The surface covered by the binder is made largely of β-strands, with hydrophobic side chains lying beside polar and charged ones. It belongs to an ATP synthase delta/epsilon subunit β-sandwich domain protein from Rikenellaceae, and the binder is a nanobody of 119 residues.

Target sequence: MIALTVISPGGLLCSAQVEKVTFPGAKGIFTVYPEHAPLISSLLPGTIEWIAADGNSGSVQVRAGCVRVHNDNVEACVEVQKEAEKNE

Starting nanobody: QVKLQESGGGLVQPGESLTLSCAVSVRDFRILGMGWYRQAPGKQREMVASILSLGIIAYLDSVKGRFTVSRDNTKNTVKLQMNSLKPEDTAIYYCNAIARKGVNVNQYWGQGTQVTVSS

This is the structural model for those sequences.
């Protein structure tokens, strides 16, 4: 399992154990599985998607960000794409 | 069990500085991140600064360049250096920890410390 933490200036977006997580990386879309090599990448506009330990999937739409992977820890700081959803 | 103890709040004048400190004590948990939130009267609690275990740092836009969060990994202590304080920084500041036990990840909170910047 991977410990996924995603934060933004507006707060914590995701804090979960996940089986895998996919990022819209600068060099293309990539997926992190357990035992992934260390990595640092910037993020392009797109979707971060994950499969949580409970079997449910999750996602967040981002405009930009960065991600760091080390020893099954995945940490990302992002700018979310959320203004179109503020009609509630 | 996760315990957070804040210190360093107080009353200051605009332009002055304060340092907040928080000791985070855990048993059977892995700390994934620590940071600071604040809540002014009549407003929602907002993240001020956060630092994750791999070194990712995030700040509230209005405090960038004035506030610095830091972590002592050997003591699980998080500090917030607040410079150039303004009246709008007046709030209760809460220490926050993101911690894992097994497959469960939750946020944990201190009791808060008051910061007042007189105008």
């Amino acid at each position: 399992m991977i410990a996924l933490t995603v934060i933004s200036p507006g707060g914590l977006l995701c804090s979960a154990q996940v089986e895998k997580v996919t990022f819209p990386g600068a060099k293309g879309i990539f997926t992190v599985y357990p035992e992934h090599a260390p990595l640092i990448s910037s993020l392009l506009p797109g979707t971060i998607e994950w499969i949580a330990a409970d079997g449910n999937s999750g996602s967040v739409q981002v405009r930009a960000g960065c991600v760091r992977v080390h020893n099954d820890n995945v940490e990302a700081c992002v700018e979310v794409q959320k203004e179109a959803e503020k009609n509630e | 069990q996760v315990k957070l103890q804040e210190s360093g709040g107080g009353l200051v004048q605009p332009g002055e500085s304060l340092t907040l400190s928080c000791a985070v004590s855990v048993r059977d948990f892995r700390i994934l991140g620590m940071g600071w939130y604040r809540q002014a009267p009549g407003k929602q609690r907002e993240m001020v600064a956060s630092i994750l275990s791999l070194g990712i740092i995030a700040y509230l836009d209005s405090v960038k360049g004035r506030f610095t969060v830091s972590r002592d990994n050997t003591k699980n202590t998080v500090k917030l250096q607040m410079n150039s304080l303004k009246p709008e920084d007046t709030a209760i500041y809460y220490c926050n920890a993101i911690a894992r036990k097994g497959v469960n990840v939750n946020q944990y909170w201190g009791q808060g410390t008051q910061v007042t910047v007189s105008s």

No experiment stands behind the structures or binding outcomes described here; both are computed predictions. Numbering is sequential along each chain and follows no antibody scheme.

At the outset, the nanobody's CDR2 places L52 against target T5, I7 and E75, I56 against E75 and C77, and A58 against I7. Binder S53 hydrogen-bonds to target E75, and the L54 backbone to R68 and E75. Framework M47 covers target P9 and G11, while in CDR3, I98 and Q107 meet target L12 and V105 meets S15. Each variant is made from, and compared with, the best design so far, called the template.

With V103L applied, predicted binding to the target is greatly enhanced. The valine in CDR3 only grazes target Q17, whereas the longer leucine rests against it. Contacts also appear elsewhere: binder L32 reaches target A3, S53 hydrogen-bonds to N73, and L54 meets V69. The benefit may therefore come from a closer seating of the whole binder. This variant becomes the template.

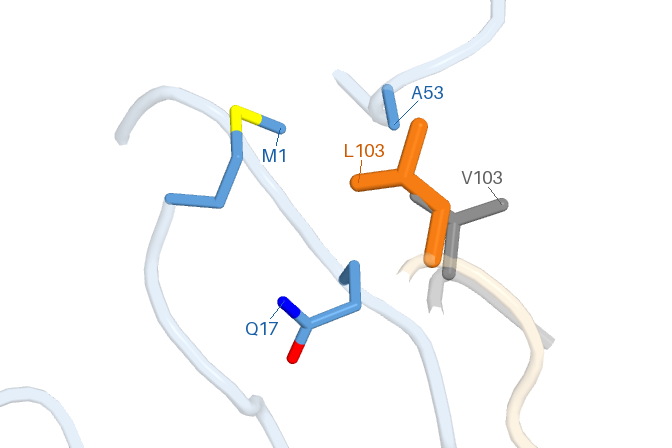
V103L near target M1, Q17 and A53, with the old side chain in gray, the new one in orange and target residues in blue. Dashes in these pictures mark polar contacts in a single prediction; the text goes by what most predictions agree on, which may be fewer bonds.

Due to L52T and S53R in CDR2, the modelled interaction is severely undermined, and no reliable binding arrangement emerges. Threonine offers less hydrophobic surface to target T5 and I7, while arginine replaces a small serine that hydrogen-bonds to N73 and E75. Arginine might pair with the glutamate in principle but may be too large here. Either mutation could be responsible.

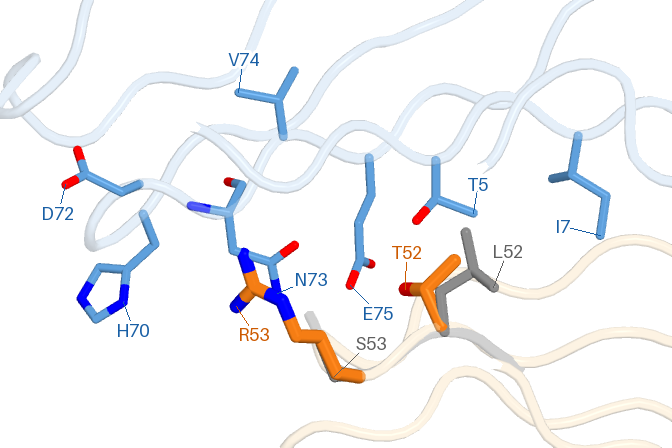
L52T and S53R overlaid on the template's pose, near target T5, I7, N73 and E75.

With R100Q, the binder is predicted to hold the target less firmly. The CDR3 arginine lies against target Q17, but the glutamine only brushes T5 and N73 in an altered pose. In this template, the long arginine side chain may help to position the loop.

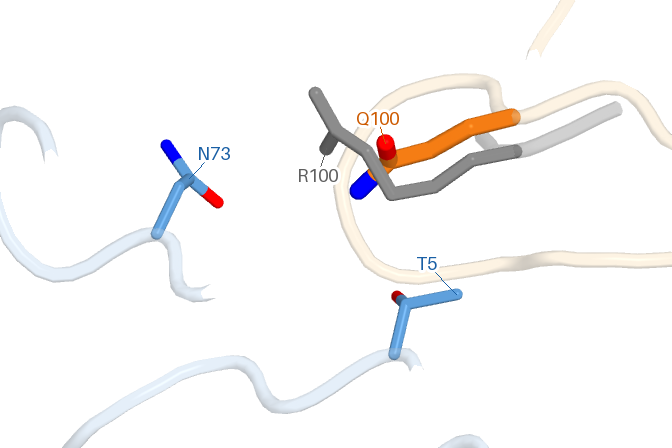
R100Q near target T5 and N73, with the template overlaid on the variant's pose.

Upon L54Q, the complex is expected to form far less readily. This CDR2 leucine nestles among target R68, V69, H70, N73 and E75, while the glutamine ends up against C66 as the binder shifts. Although glutamine has the same backbone groups, its polar side chain apparently fails to keep them in place for hydrogen bonding to R68 and E75.

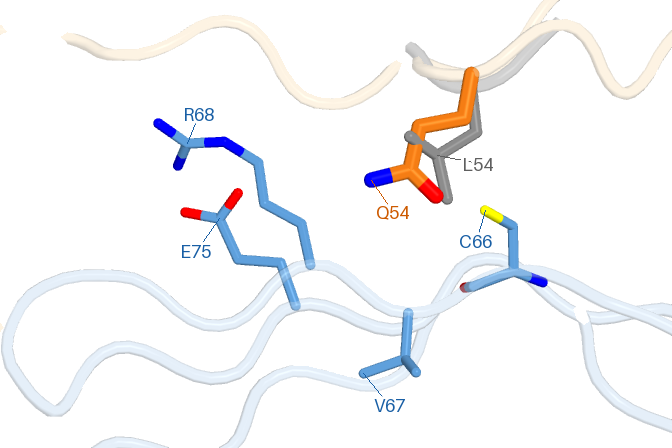
L54Q near target C66, V67, R68 and E75, with the template overlaid on the variant's pose.

When L103G and V105I are combined in CDR3, binding is expected to increase relative to the template. Glycine gives up most of the leucine's contact with target Q17. Isoleucine, however, keeps the valine's contacts with S15 and A16 and extends to A3 and Q17, so its extra carbon plausibly compensates. The pair cannot by itself apportion the gain, and both mutations enter the template.

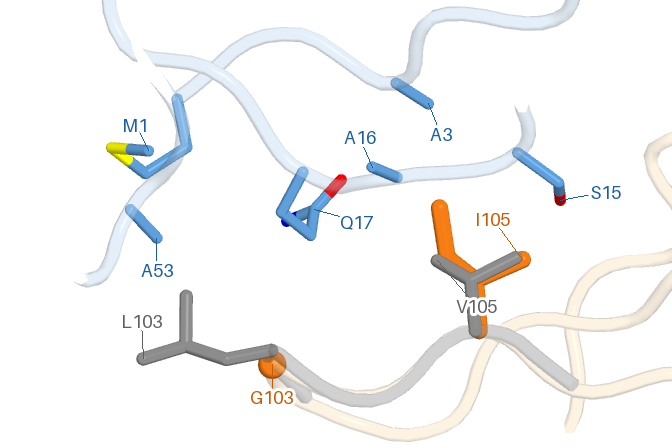
L103G and V105I near target A3, S15, A16 and Q17.

With I105V applied, binding is presumably much reduced, and the binder cannot be placed with confidence. This reversion retains G103, so it isolates the isoleucine's contribution. With glycine at 103, the larger side chain spanning target A3, S15, A16 and Q17 appears necessary. The template keeps I105.

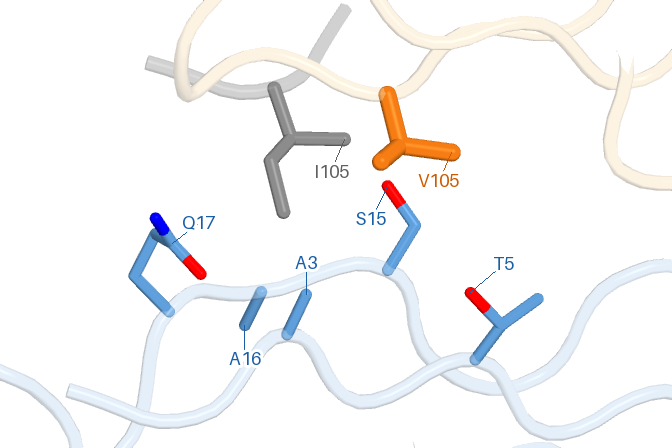
I105V near target A3, S15, A16 and Q17.

Due to L54F, the predicted interaction is weakened. The binder adopts another pose, with phenylalanine against target C66 and C77 and without the leucine's backbone bonds to R68 and E75. Hydrophobicity alone seems insufficient here, perhaps because a flat ring fits poorly where a branched chain sat.

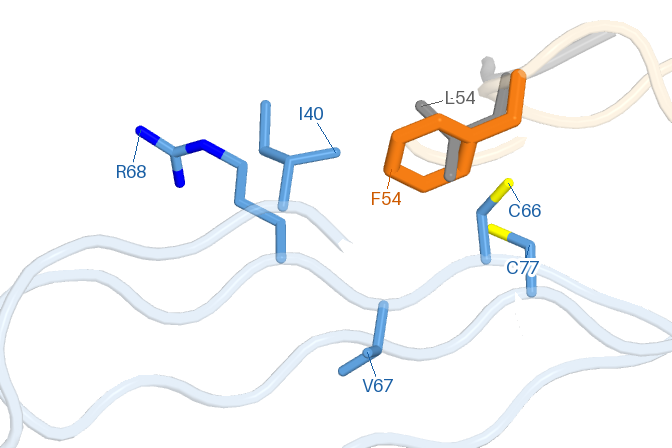
L54F near target C66, R68 and C77, with the template overlaid on the variant's pose.

With L54Y, the modelled binder holds the target much less firmly. Like phenylalanine, tyrosine leaves the leucine's site for target C66 and C77 in a changed pose. Its hydroxyl finds no hydrogen-bond partner on the target, and ring shape is again a likely obstacle.

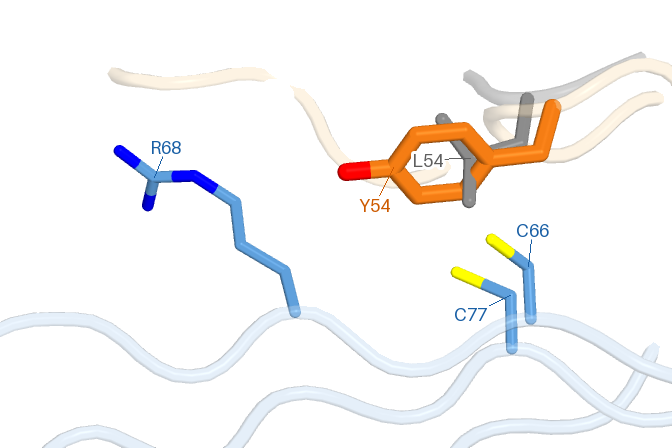
L54Y near target C66, R68 and C77, with the template overlaid on the variant's pose.

Upon L32V and R100T, the complex is predicted to form far less readily. In CDR1, the shorter valine loses the leucine's contact with target A3 and only skims T5 and E75. Threonine at 100 is as marginal a neighbor of Q17 as the arginine it replaces. Binder R30 gains a hydrogen bond to target N73 while S53 loses its own. These changes suggest poorer seating, but neither mutation can be singled out.

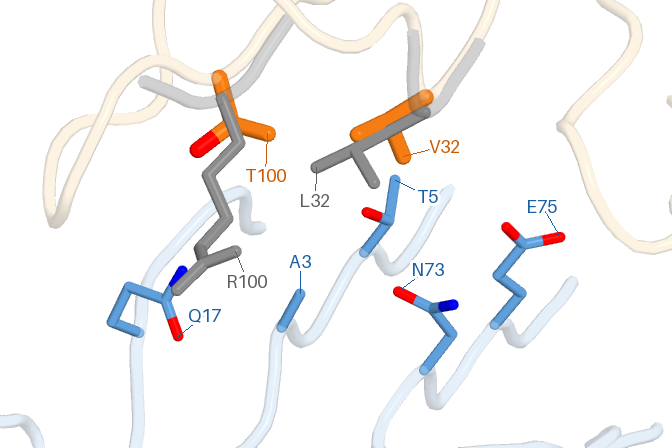
L32V and R100T near target A3, T5, Q17, N73 and E75.

For the F29S variant, binding is expected to fall sharply relative to the template, and no dependable pose is found. This CDR1 phenylalanine has no consistent contact with the target, so contacts do not explain the result. Its ring may support the loop from within the nanobody.

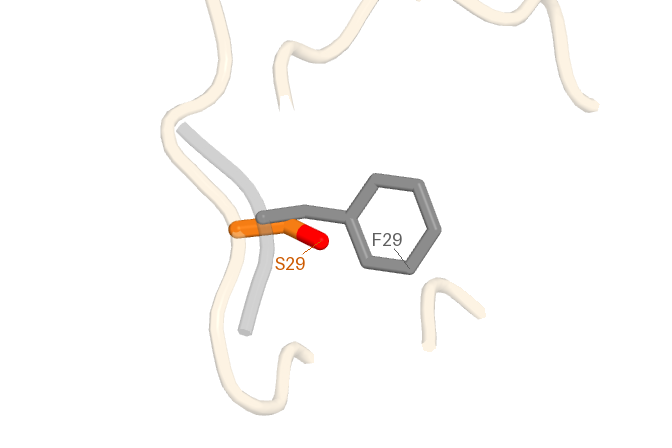
F29S overlaid on the template's pose, with no target residue close enough to be drawn.

With L54M applied, predicted binding is strongly reduced. The binder moves, and methionine lies along target C66, V67, R68 and C77 without the original backbone hydrogen bonds. Since methionine is hydrophobic and close to leucine in size, the site probably depends on leucine's branched shape.

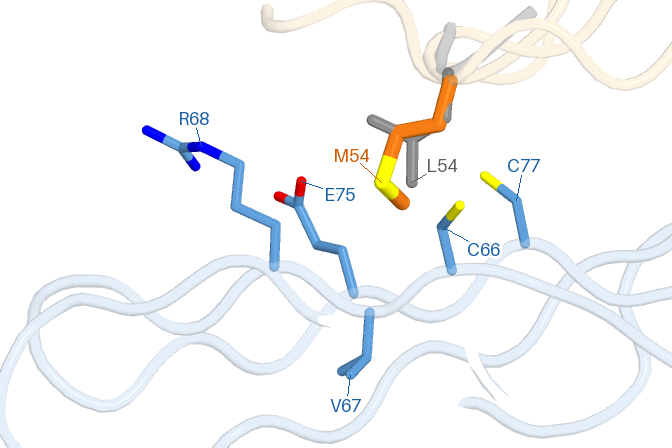
L54M near target C66, V67, R68 and C77, with the template overlaid on the variant's pose.

Due to L54I and G102K, the computed interaction is badly undermined, leaving the binder's position uncertain. Isoleucine branches nearer the backbone than leucine and could disturb the bonds to target R68 and E75. Lysine adds bulk and charge to CDR3 where glycine scarcely reaches Q17. The two effects cannot be separated.

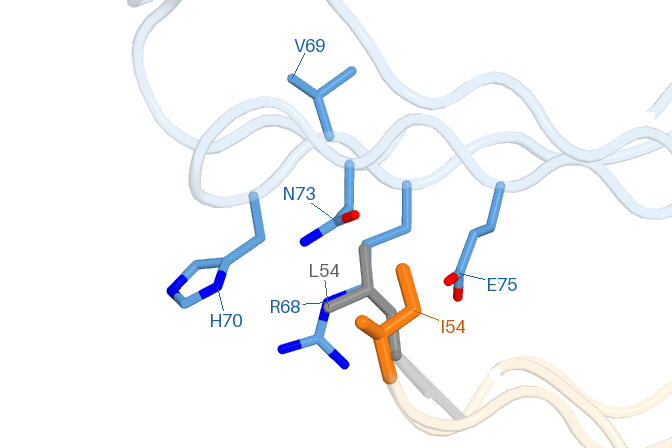
L54I, from the variant that also carries G102K, near target R68, V69, H70, N73 and E75.

With G55T, the binder is expected to hold the target far less firmly, and no convincing complex results. The glycine makes only glancing contact with target E75, but it directly follows L54 in CDR2. Glycine permits backbone angles that β-branched threonine resists, so the mutation may distort this part of the loop.

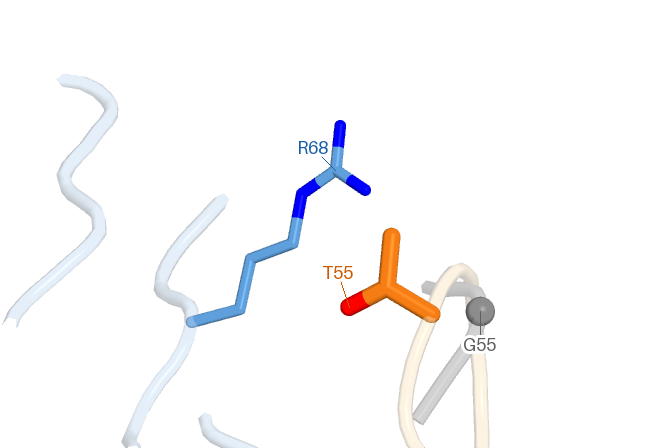
G55T overlaid on the template's pose, near target R68.

Upon L54Q, now in the template carrying G103 and I105, the modelled complex forms far less readily. This time no pose is well defined. The revised CDR3 apparently cannot offset the loss of leucine from its site between target R68 and E75.

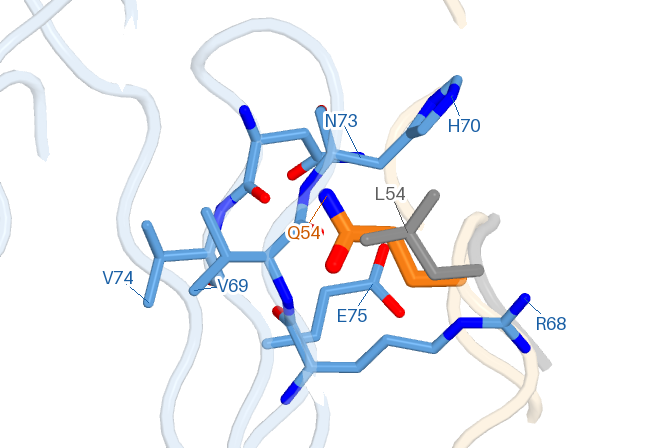
L54Q overlaid on the template's pose, near target R68, V69, H70, N73 and E75.

Once A58Y and Y59F are introduced into CDR2, binding is expected to drop steeply, with no trustworthy placement of the binder. Alanine sits against target I7, where a tyrosine ring may not fit. The second mutation removes a hydroxyl from a residue only lightly touching P9. Crowding at 58 is the simpler explanation, although neither mutation is tested alone.

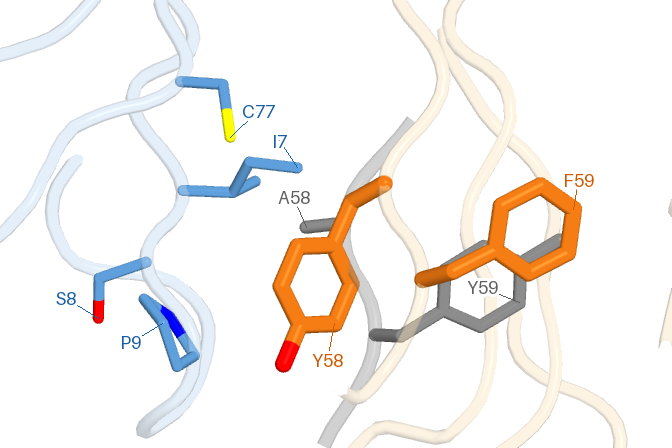
A58Y and Y59F near target I7, S8, P9 and C77.

With Q107I applied, binding is presumably greatly diminished. The CDR3 glutamine lies against target L12, whereas isoleucine makes only faint contact with G11 and L12 in a different pose. A hydrophobic neighbor thus does not guarantee that a hydrophobic replacement helps; the longer, flexible glutamine may simply reach it better.

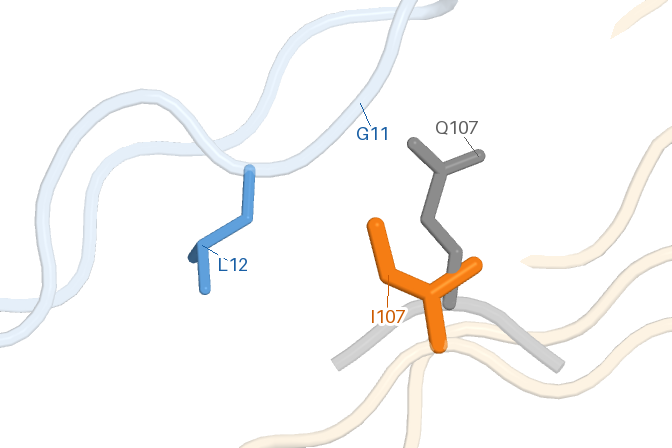
Q107I near target G11 and L12, with the template overlaid on the variant's pose.

Due to G103D, the predicted interaction is heavily compromised, and the pose becomes unreliable. Glycine lies at the fringe of target Q17. Because earlier templates accommodate valine and leucine here, size is a less likely cause than the aspartate's charge or its effect on CDR3 conformation.

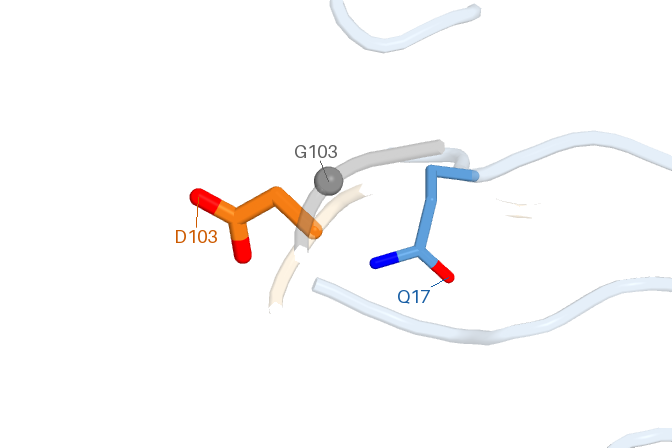
G103D overlaid on the template's pose, near target Q17.

With R100Q, now alongside G103 and I105, the binder is predicted to hold the target more firmly. Arginine hardly reaches target Q17 in this template, whereas glutamine hydrogen-bonds to it, as two amides readily can. The bond seems to outweigh the loss of contact between binder I105 and target S15. The same mutation was unfavorable beside L103 and V105, so its value depends on the surrounding loop. It is carried forward.

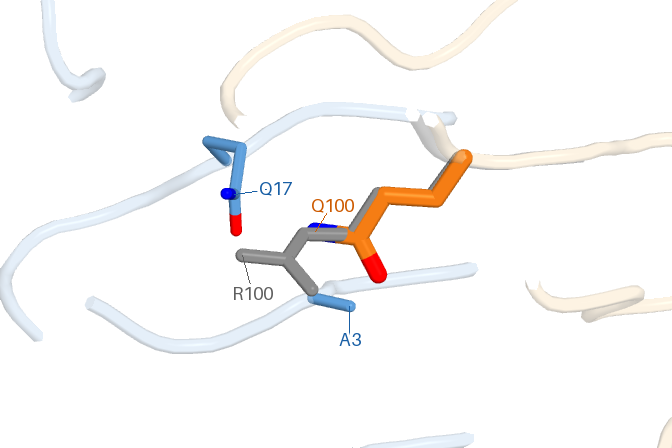
R100Q near target A3 and Q17.

This last variant is the best design overall. It differs from the start by R100Q, V103G and V105I, all in CDR3, and is predicted to bind far better, with a confidently modelled interface.

Final nanobody: QVKLQESGGGLVQPGESLTLSCAVSVRDFRILGMGWYRQAPGKQREMVASILSLGIIAYLDSVKGRFTVSRDNTKNTVKLQMNSLKPEDTAIYYCNAIAQKGGNINQYWGQGTQVTVSS

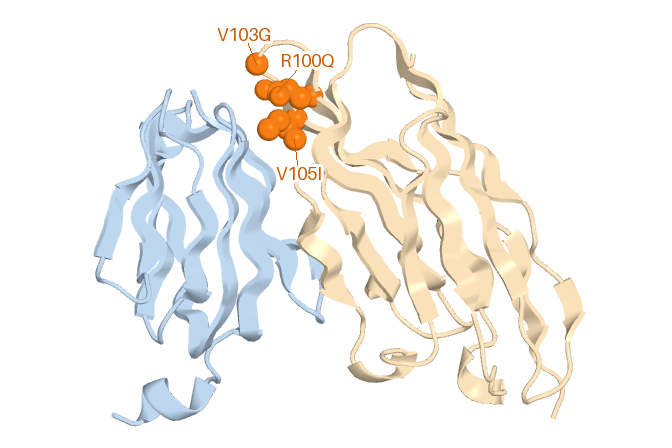
The final complex, with the target in pale blue, the binder in pale orange and side chains that differ from the start as orange spheres.

For this target, the predictions favor a closely fitted CDR2 against the strands bearing R68 and E75. Leucine is preferred at binder position 54, where its backbone bonds to both residues; every replacement tried fares worse, though isoleucine appears only in a pair. The models also favor keeping glycine at 55 and, on evidence from paired mutations, leucine at 52, a small hydrogen-bonding serine at 53 facing target N73 and E75, and a small alanine at 58 against I7. Binder M47, I56 and I98 supply further hydrophobic contact but are untested.

Around target A3, A16 and Q17, the predictions favor isoleucine at binder position 105 and, with I105 and G103 in place, a glutamine at 100 that hydrogen-bonds to Q17. They support retaining Q107 against target L12, F29 despite its lack of steady contact and, more tentatively, L32 against A3. They disfavor aromatic, polar or unbranched substitutes at 54, added bulk elsewhere in CDR2, aspartate at 103, and shortening 105 when 103 is glycine.